Mutating a minibinder against a DUF1707 SHOCT-like protein

The target is a DUF1707 SHOCT-like domain-containing protein from Sciscionella, with this sequence: MRDDHVRASDEEREATLEVLKEAMANGMLDINEFDERSARVMASRTRGELAEVVADLPITGGAPTPEDNRTVEFTGTFNSVKRKGDWDVPRRIMIRKNMGSTELDFTEANIAHPVVDIEIEVNGGSLQMRVPDEASVDFNGVELTLASAEDHRKRPPQQGKPHFRLTGAMRVGSIEVRGRPWRPFTRKR

Its binding site spans several strands and their adjoining loops. Facing it is a helical minibinder of 63 residues, which starts as: SNEEESEEERYEEMEEAIELLDHIEELRPDLKEELEELKRKVRKAESIREIVELMQEFIDRVQ

Predicted structure:
């Protein structure tokens, strides 16, 4: 579905290099492979060529595209926001709320990115996340004033896939992470 | 509309506010008296705006 013949930007090449750096850090590439693939990235002229360089890496969904770099923002002054089902999860999510709750259910979502960044600026309210069993959630980057954060899963992974990285601040409220909802009479597809 | 809210919307916001205040009470039992008074005011509120104003005043006071 991508425009493989579209010329790659310098920003897209840099993003692809970051994918290679992460792959090497995770032990998927040695230094010789990293050097070789980095040279291919710098020589790539099209998005299709960039995608080919990282196509076999299990921690990516392929080369970055402009849609993959967009930030989806959940904003509001006095509202509750819910997102669930098979939605497409962007690389970055911004939650900017004065008052209200945000519920994000990732358990049936399409998550193409190995890391999903969630930036939080919440005065009052809760963030409830449901994540796949294999996902990890890191909320150590969130400044909590009169608030708490807890992962309620029995054995949450430390470095899972996908990895949710939370940053920002919450003045009053809670961050609650849970696994799949219990649904004894609902069949999954 | 943003000017006229259904009774259902007001009730939902009231319930969310009460849940938040209950959570804060668990974190800070020393604030119980203030929080219980605030919950009473939230339950009596006649509009979402009134609920938000009560909650905002509290949030502004906490550190």
């Amino acid at each position: 579905m991508r425009d493989d013949h579209v010329r790659a930007s310098d920003e897209e090449r840099e993003a692809t290099l970051e994918v290679l750096k992460e792959a090497m850090a995770n032990g998927m590439l040695d230094i010789n492979e990293f050097d070789e693939r980095s040279a291919r990235v710098m020589a790539s002229r099209t998005r299709g060529e960039l995608a080919e360089v990282v196509a076999d890496l299990p921690i990516t969904g392929g080369a970055p595209t402009p849609e993959d770099n967009r930030t989806v923002e959940f904003t509001g002054t006095f509202n509750s926001v819910k997102r669930k089902g098979d939605w497409d999860v962007p690389r970055r999510i911004m939650i900017r709320k004065n008052m209200g709750s945000t519920e994000l259910d990732f358990t049936e979502a399409n998550i193409a990115h190995p890391v999903v960044d969630i930036e939080i600026e919440v005065n009052g309210g809760s963030l409830q996340m449901r994540v796949p069993d294999e996902a990890s959630v890191d909320f150590n980057g969130v400044e909590l004033t009169l608030a708490s954060a807890e992962d309620h899963r029995k054995r949450p992974p430390q470095q899972g896939k996908p990895h949710f990285r939370l940053t920002g601040a919450m003045r009053v409220g809670s961050i609650e992470v849970r696994g799949r909802p219990w649904r004894p009479f609902t069949r999954k597809r | 509309s943003n000017e006229e809210e259904s009774e259902e919307e007001r009730y939902e916001e009231m319930e969310e506010a009460i849940e938040l205040l209950d959570h804060i009470e668990e974190l800070r039992p020393d604030l119980k008296e203030e929080l219980e008074e605030l919950k009473r005011k939230v339950r009596k509120a006649e509009s979402i705006r009134e609920i938000v104003e009560l909650m905002q005043e509290f949030i502004d006071r906490v550190q």

Initially, binder helix 1 reaches target residues including Ser80, Gly125 and Ser148, helix 3 meets Phe78, Asn98 and Met99, and both touch Leu146 and Val172. Throughout, residues numbered up to 63 are the binder's, and higher numbers are the target's. All structures and verdicts on binding come from computation, not measurement. Each mutant is built from, and compared with, the best design so far, called the parent sequence.

The first mutant has alanine in place of Leu20, aspartate in place of Leu27, leucine in place of Val52 and isoleucine in place of Asp60. It ranks lower and has no reliable pose. Leu20 had covered the target's Gly125 and Val172, and Leu27 its Ala147 and Ser148, so shrinking one and charging the other may remove useful nonpolar surface.

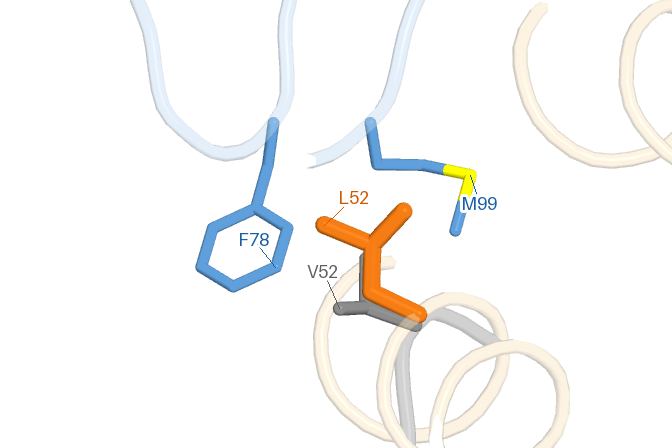
Leucine (orange) in place of Val52 (gray), overlaid on the parent's pose near target Phe78 and Met99 (blue). Here and below, any dashes link polar atoms that lie close in one sampled model; a bond that most other predictions lack is treated as absent in the text.

Tyrosine in place of both His23 and Leu27 is predicted to destabilize the complex. His23 had hydrogen-bonded to target Ser148, with Leu27 alongside. Two large rings may crowd these small strand residues, though the mutant cannot be placed with confidence.

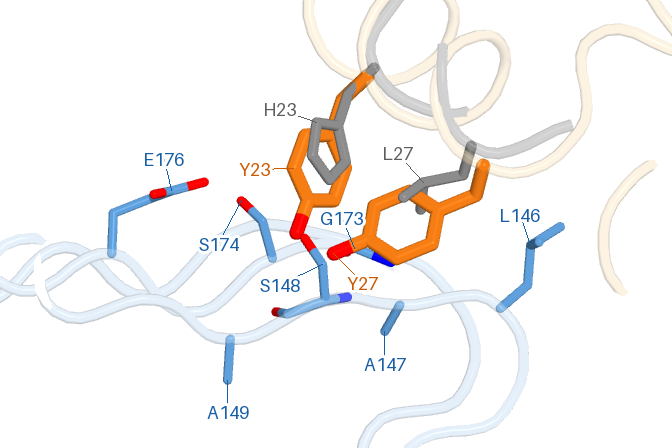
Tyrosines in place of His23 and Leu27, overlaid on the parent's pose near target Ala147, Ser148 and Ser174.

With glutamine in place of Glu13, arginine in place of Leu20, asparagine in place of Gln56 and glutamate in place of Asp60, the modelled interaction gets weaker. No dependable pose emerges. Arginine plausibly fits poorly against target Gly125 and Val172, and the shorter asparagine may miss Gln56's hydrogen bond to Asn98.

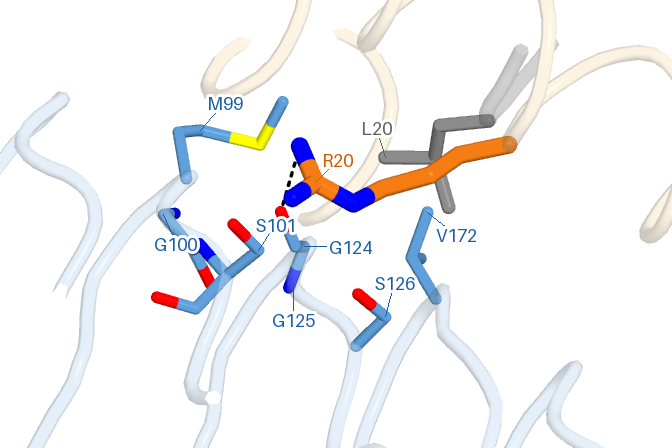
Arginine in place of Leu20, near target Met99, Gly125 and Val172.

Threonine in place of Val52 and isoleucine in place of Val62 leave the ranking about level. Both preserve valine's branched shape and its target partner, Phe78 and Leu146 respectively, which may be why little changes. Neither is kept.

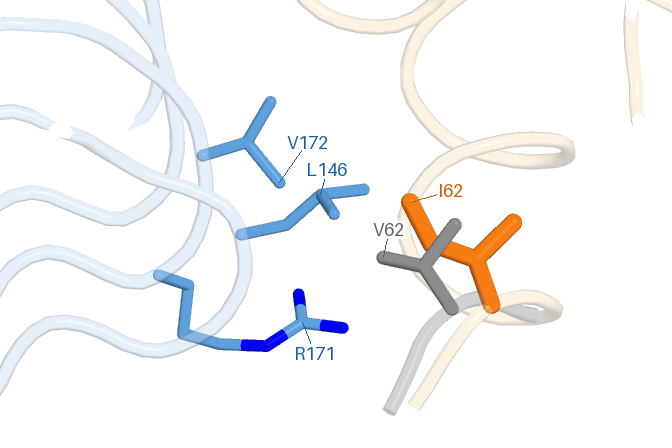
Isoleucine in place of Val62, near target Leu146, Arg171 and Val172.

Next come arginine in place of Glu13, methionine in place of Leu31, and leucine in place of both Ile51 and Val52. This mutant ranks far higher and becomes the parent sequence. Glu13 had only grazed target Phe78, and Ile51 had no steady partner. Now Arg13, Leu51 and the unchanged Ile48 join position 52 around the ring. Met31 brushes target Leu146, while Val62 gains Thr145 and Val172. Fuller burial of Phe78 is a likely explanation, but no single mutation can take the credit.

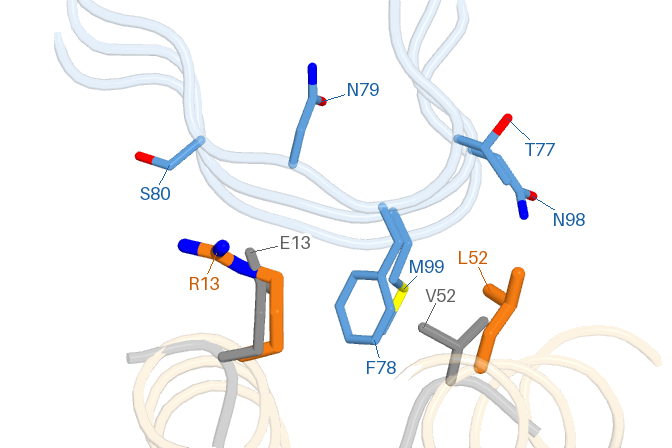
Leucine in place of Val52 and arginine in place of Glu13, near target Thr77, Phe78 and Met99.

Valine in place of Leu27 and tyrosine in place of Ile48 make the design much less likely to bind, by the model. Its placement is uncertain. Valine may fall short of target Ala147 and Ser148, and tyrosine may be too bulky where Ile48 met Phe78.

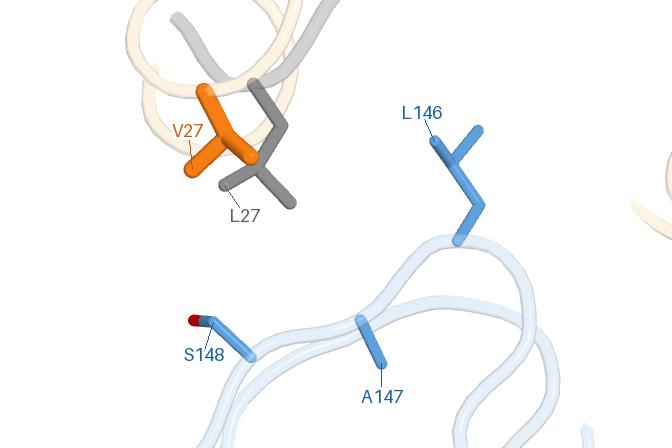
Valine in place of Leu27, near target Leu146, Ala147 and Ser148.

Glutamine in place of Arg13, with lysine in place of Glu16, is predicted to destabilize the complex greatly. Arg13 had rested on target Phe78, while Glu16 only skimmed Ser80, Gly100 and Ser101. Lost ring cover or the charge reversal could be responsible, but there is no trustworthy pose to consult.

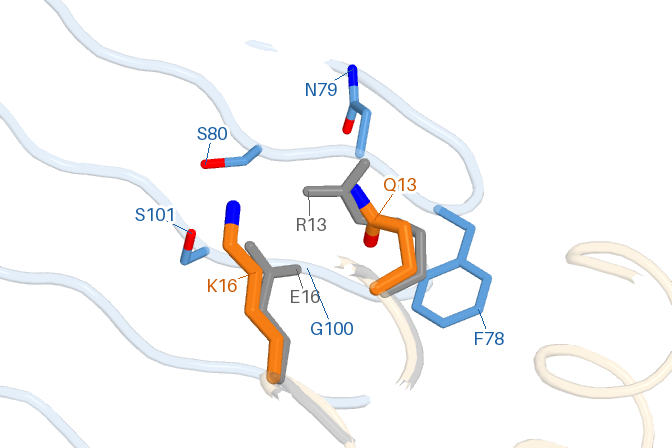
Glutamine in place of Arg13 and lysine in place of Glu16, overlaid on the parent's pose near target Phe78 and Ser80.

A mutant with isoleucine in place of Arg13 and valine in place of Arg28 ranks lower. The new side chains still meet target Phe78 and Leu146 respectively, and Met31 and Phe58 even gain packing, so the contacts do not explain the decline.

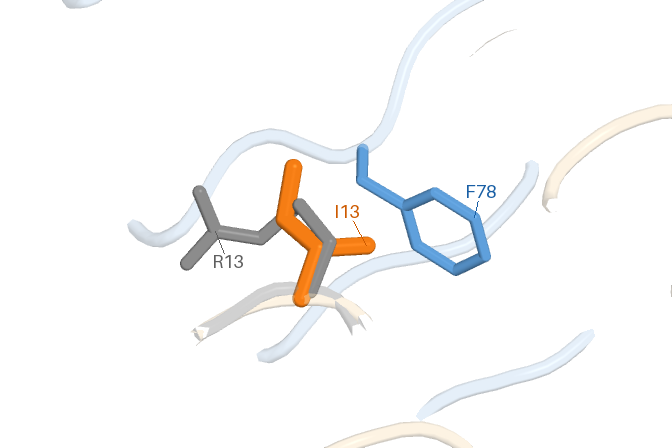
Isoleucine in place of Arg13 beside target Phe78, with the parent overlaid on the mutant's pose.

With alanine in place of both Glu19 and Ile24, the modelled interaction gets stronger, and both mutations are carried forward. Position 19 has no lasting target contact before or after. Ala24 keeps target Leu146, but it and Leu20 lose Val172, while Leu27 now reaches Leu146. A smaller side chain may let helix 1 settle around that leucine, or alanine may simply favor the helix.

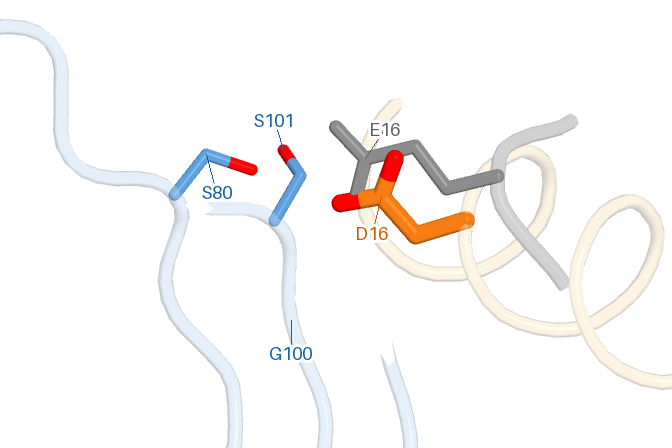
Aspartate in place of Glu16, near target Ser80, Gly100 and Ser101.

That last pair of mutations aside, the same parent sequence is tried just beforehand with aspartate in place of Glu16, threonine in place of Ile48, proline in place of Gln56 and tryptophan in place of Phe58. This mutant ranks far lower and lacks a settled pose. Proline cannot make Gln56's hydrogen bond to target Asn98 and probably distorts helix 3, while threonine offers Phe78 less nonpolar surface. Work therefore continues from the design with Ala19 and Ala24.

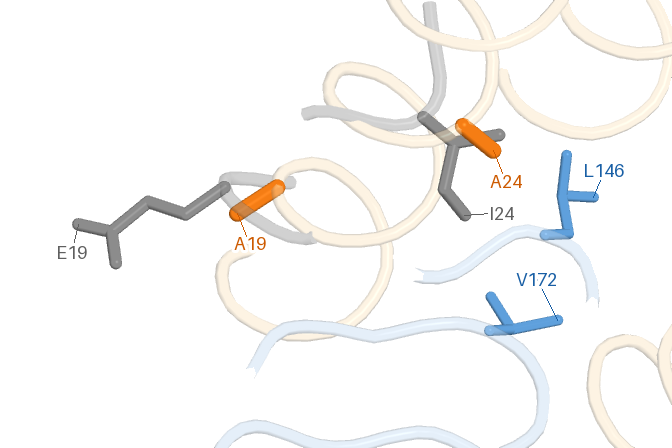
Alanines in place of Ile24 and Glu19, with target Leu146 and Val172.

Phenylalanine in place of Arg13, valine in place of Ala17, tryptophan in place of Phe58 and leucine in place of Ile59 make binding less likely, by the model. Phe13 touches target Phe78 and adds Met99, Trp58 retains Leu146 and Val172, and Leu59 stays against Asn123. Leu51 slips off Phe78, which may matter, but gains elsewhere leave the cause unclear.

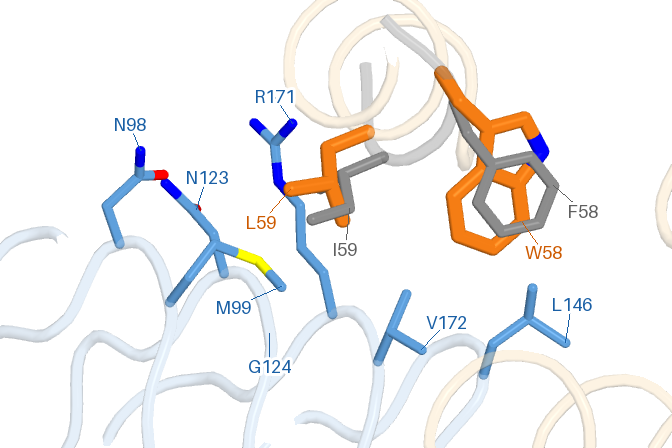
Leucine in place of Ile59 and tryptophan in place of Phe58, near target Asn123, Leu146 and Val172.

Isoleucine in place of Ala17 and serine in place of Gln63 are predicted to stabilize the complex, and both enter the parent sequence. Ile17 reaches target Phe78, which alanine did not, and Arg13 gains a hydrogen bond to that residue's backbone. These gains seem to outweigh the losses: position 63 largely leaves target Arg171, Glu16 gives up its bond to Ser80, and Leu20 leaves Met99.

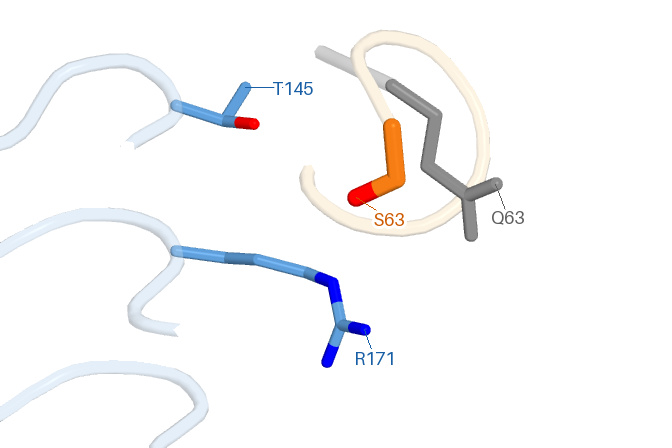
Serine in place of Gln63, near target Thr145 and Arg171.

With threonine in place of Ile17, methionine in place of Leu20, aspartate in place of Leu51 and tyrosine in place of Phe58, the modelled interaction gets much weaker. Met20 adds contacts, but Thr17 scarcely reaches target Phe78, Arg13 loses its backbone bond, and Tyr58 loses Val172. Asp51 presses a charge against the Phe78 ring, probably at a cost in lost hydration.

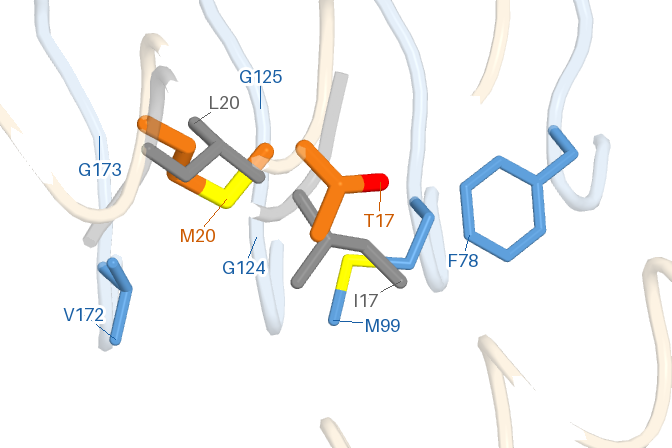
Methionine in place of Leu20 and threonine in place of Ile17, near target Phe78, Met99 and Gly125.

Another mutant carries methionine in place of Leu20, alanine in place of both Leu27 and Met55, and tyrosine in place of Ile59. It ranks far lower, with no convincing pose. The alanines likely uncover target Met99 and the stretch from Leu146 to Ser148, while tyrosine may crowd Asn123 and Arg171, where Ile59 sat.

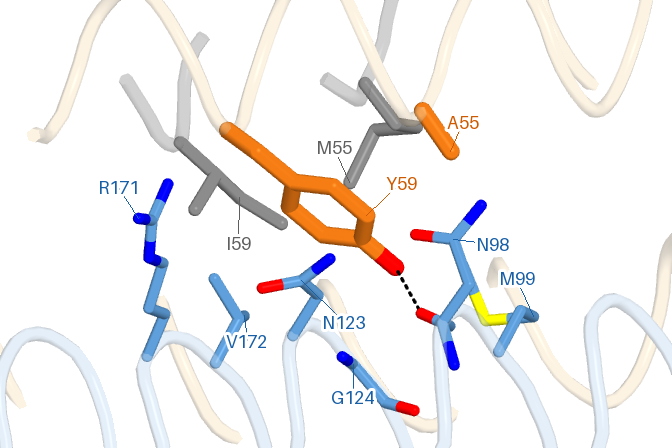
Tyrosine in place of Ile59 and alanine in place of Met55, near target Met99, Asn123 and Arg171.

Lysine in place of Arg13 and tyrosine in place of Gln56 leave predicted binding essentially unchanged, so the parent sequence stays. Lysine, also long and positive, reproduces arginine's packing and backbone bond at target Phe78. Tyr56 meets Asn98 more fully than glutamine did, without evident benefit.

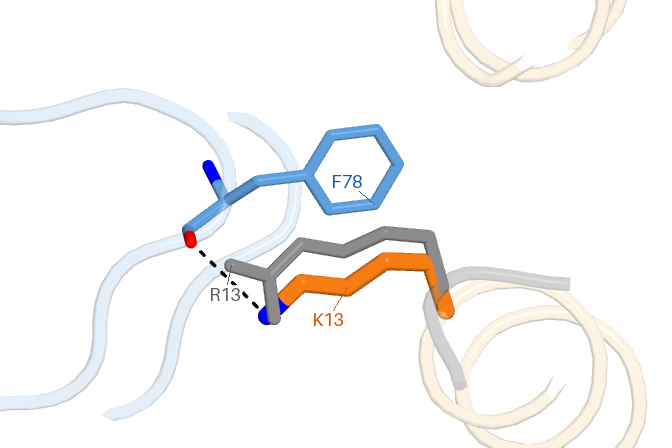
Lysine in place of Arg13, beside target Phe78.

The best design ranks far above the start and carries Arg13, Ile17, Ala19, Ala24, Met31, Leu51, Leu52 and Ser63: SNEEESEEERYERMEEIIALLDHAEELRPDMKEELEELKRKVRKAESIRELLELMQEFIDRVS

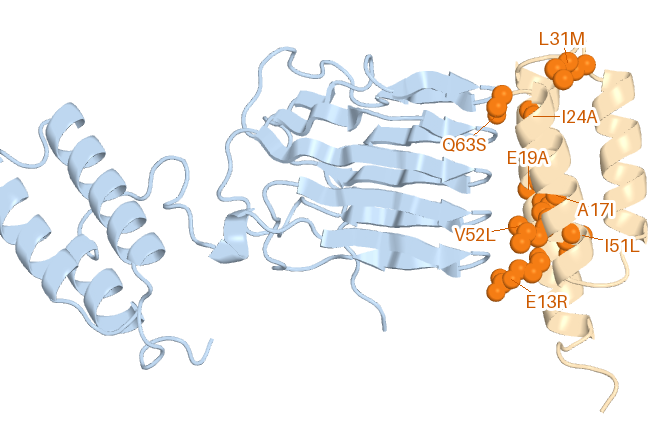
The final complex, with the target pale blue, the binder pale orange and side chains that differ from the start as orange spheres.

The predictions favor a binder that encloses two hydrophobic loop residues of the target. Around Phe78, they favor aliphatic side chains at 17, 48 and 52, a nonpolar neighbor at 51, and arginine or lysine at 13 to reach both ring and backbone. Around Leu146, they favor a small Ala24 amid Leu27, Arg28, Met31, Phe58 and Val62. Elsewhere, Leu20 covers target Gly124 and Gly125, Met55 meets Met99, Ile59 lies against Asn123 and Arg171, and His23 hydrogen-bonds to Ser148.

Because the mutations come in groups, what to avoid is an inference. The predictions disfavor designs with charge at 20, 27 or 51, shortened side chains at 20, 27 or 55, larger aromatic groups at 23, 27, 48, 58 or 59, or proline within helix 3.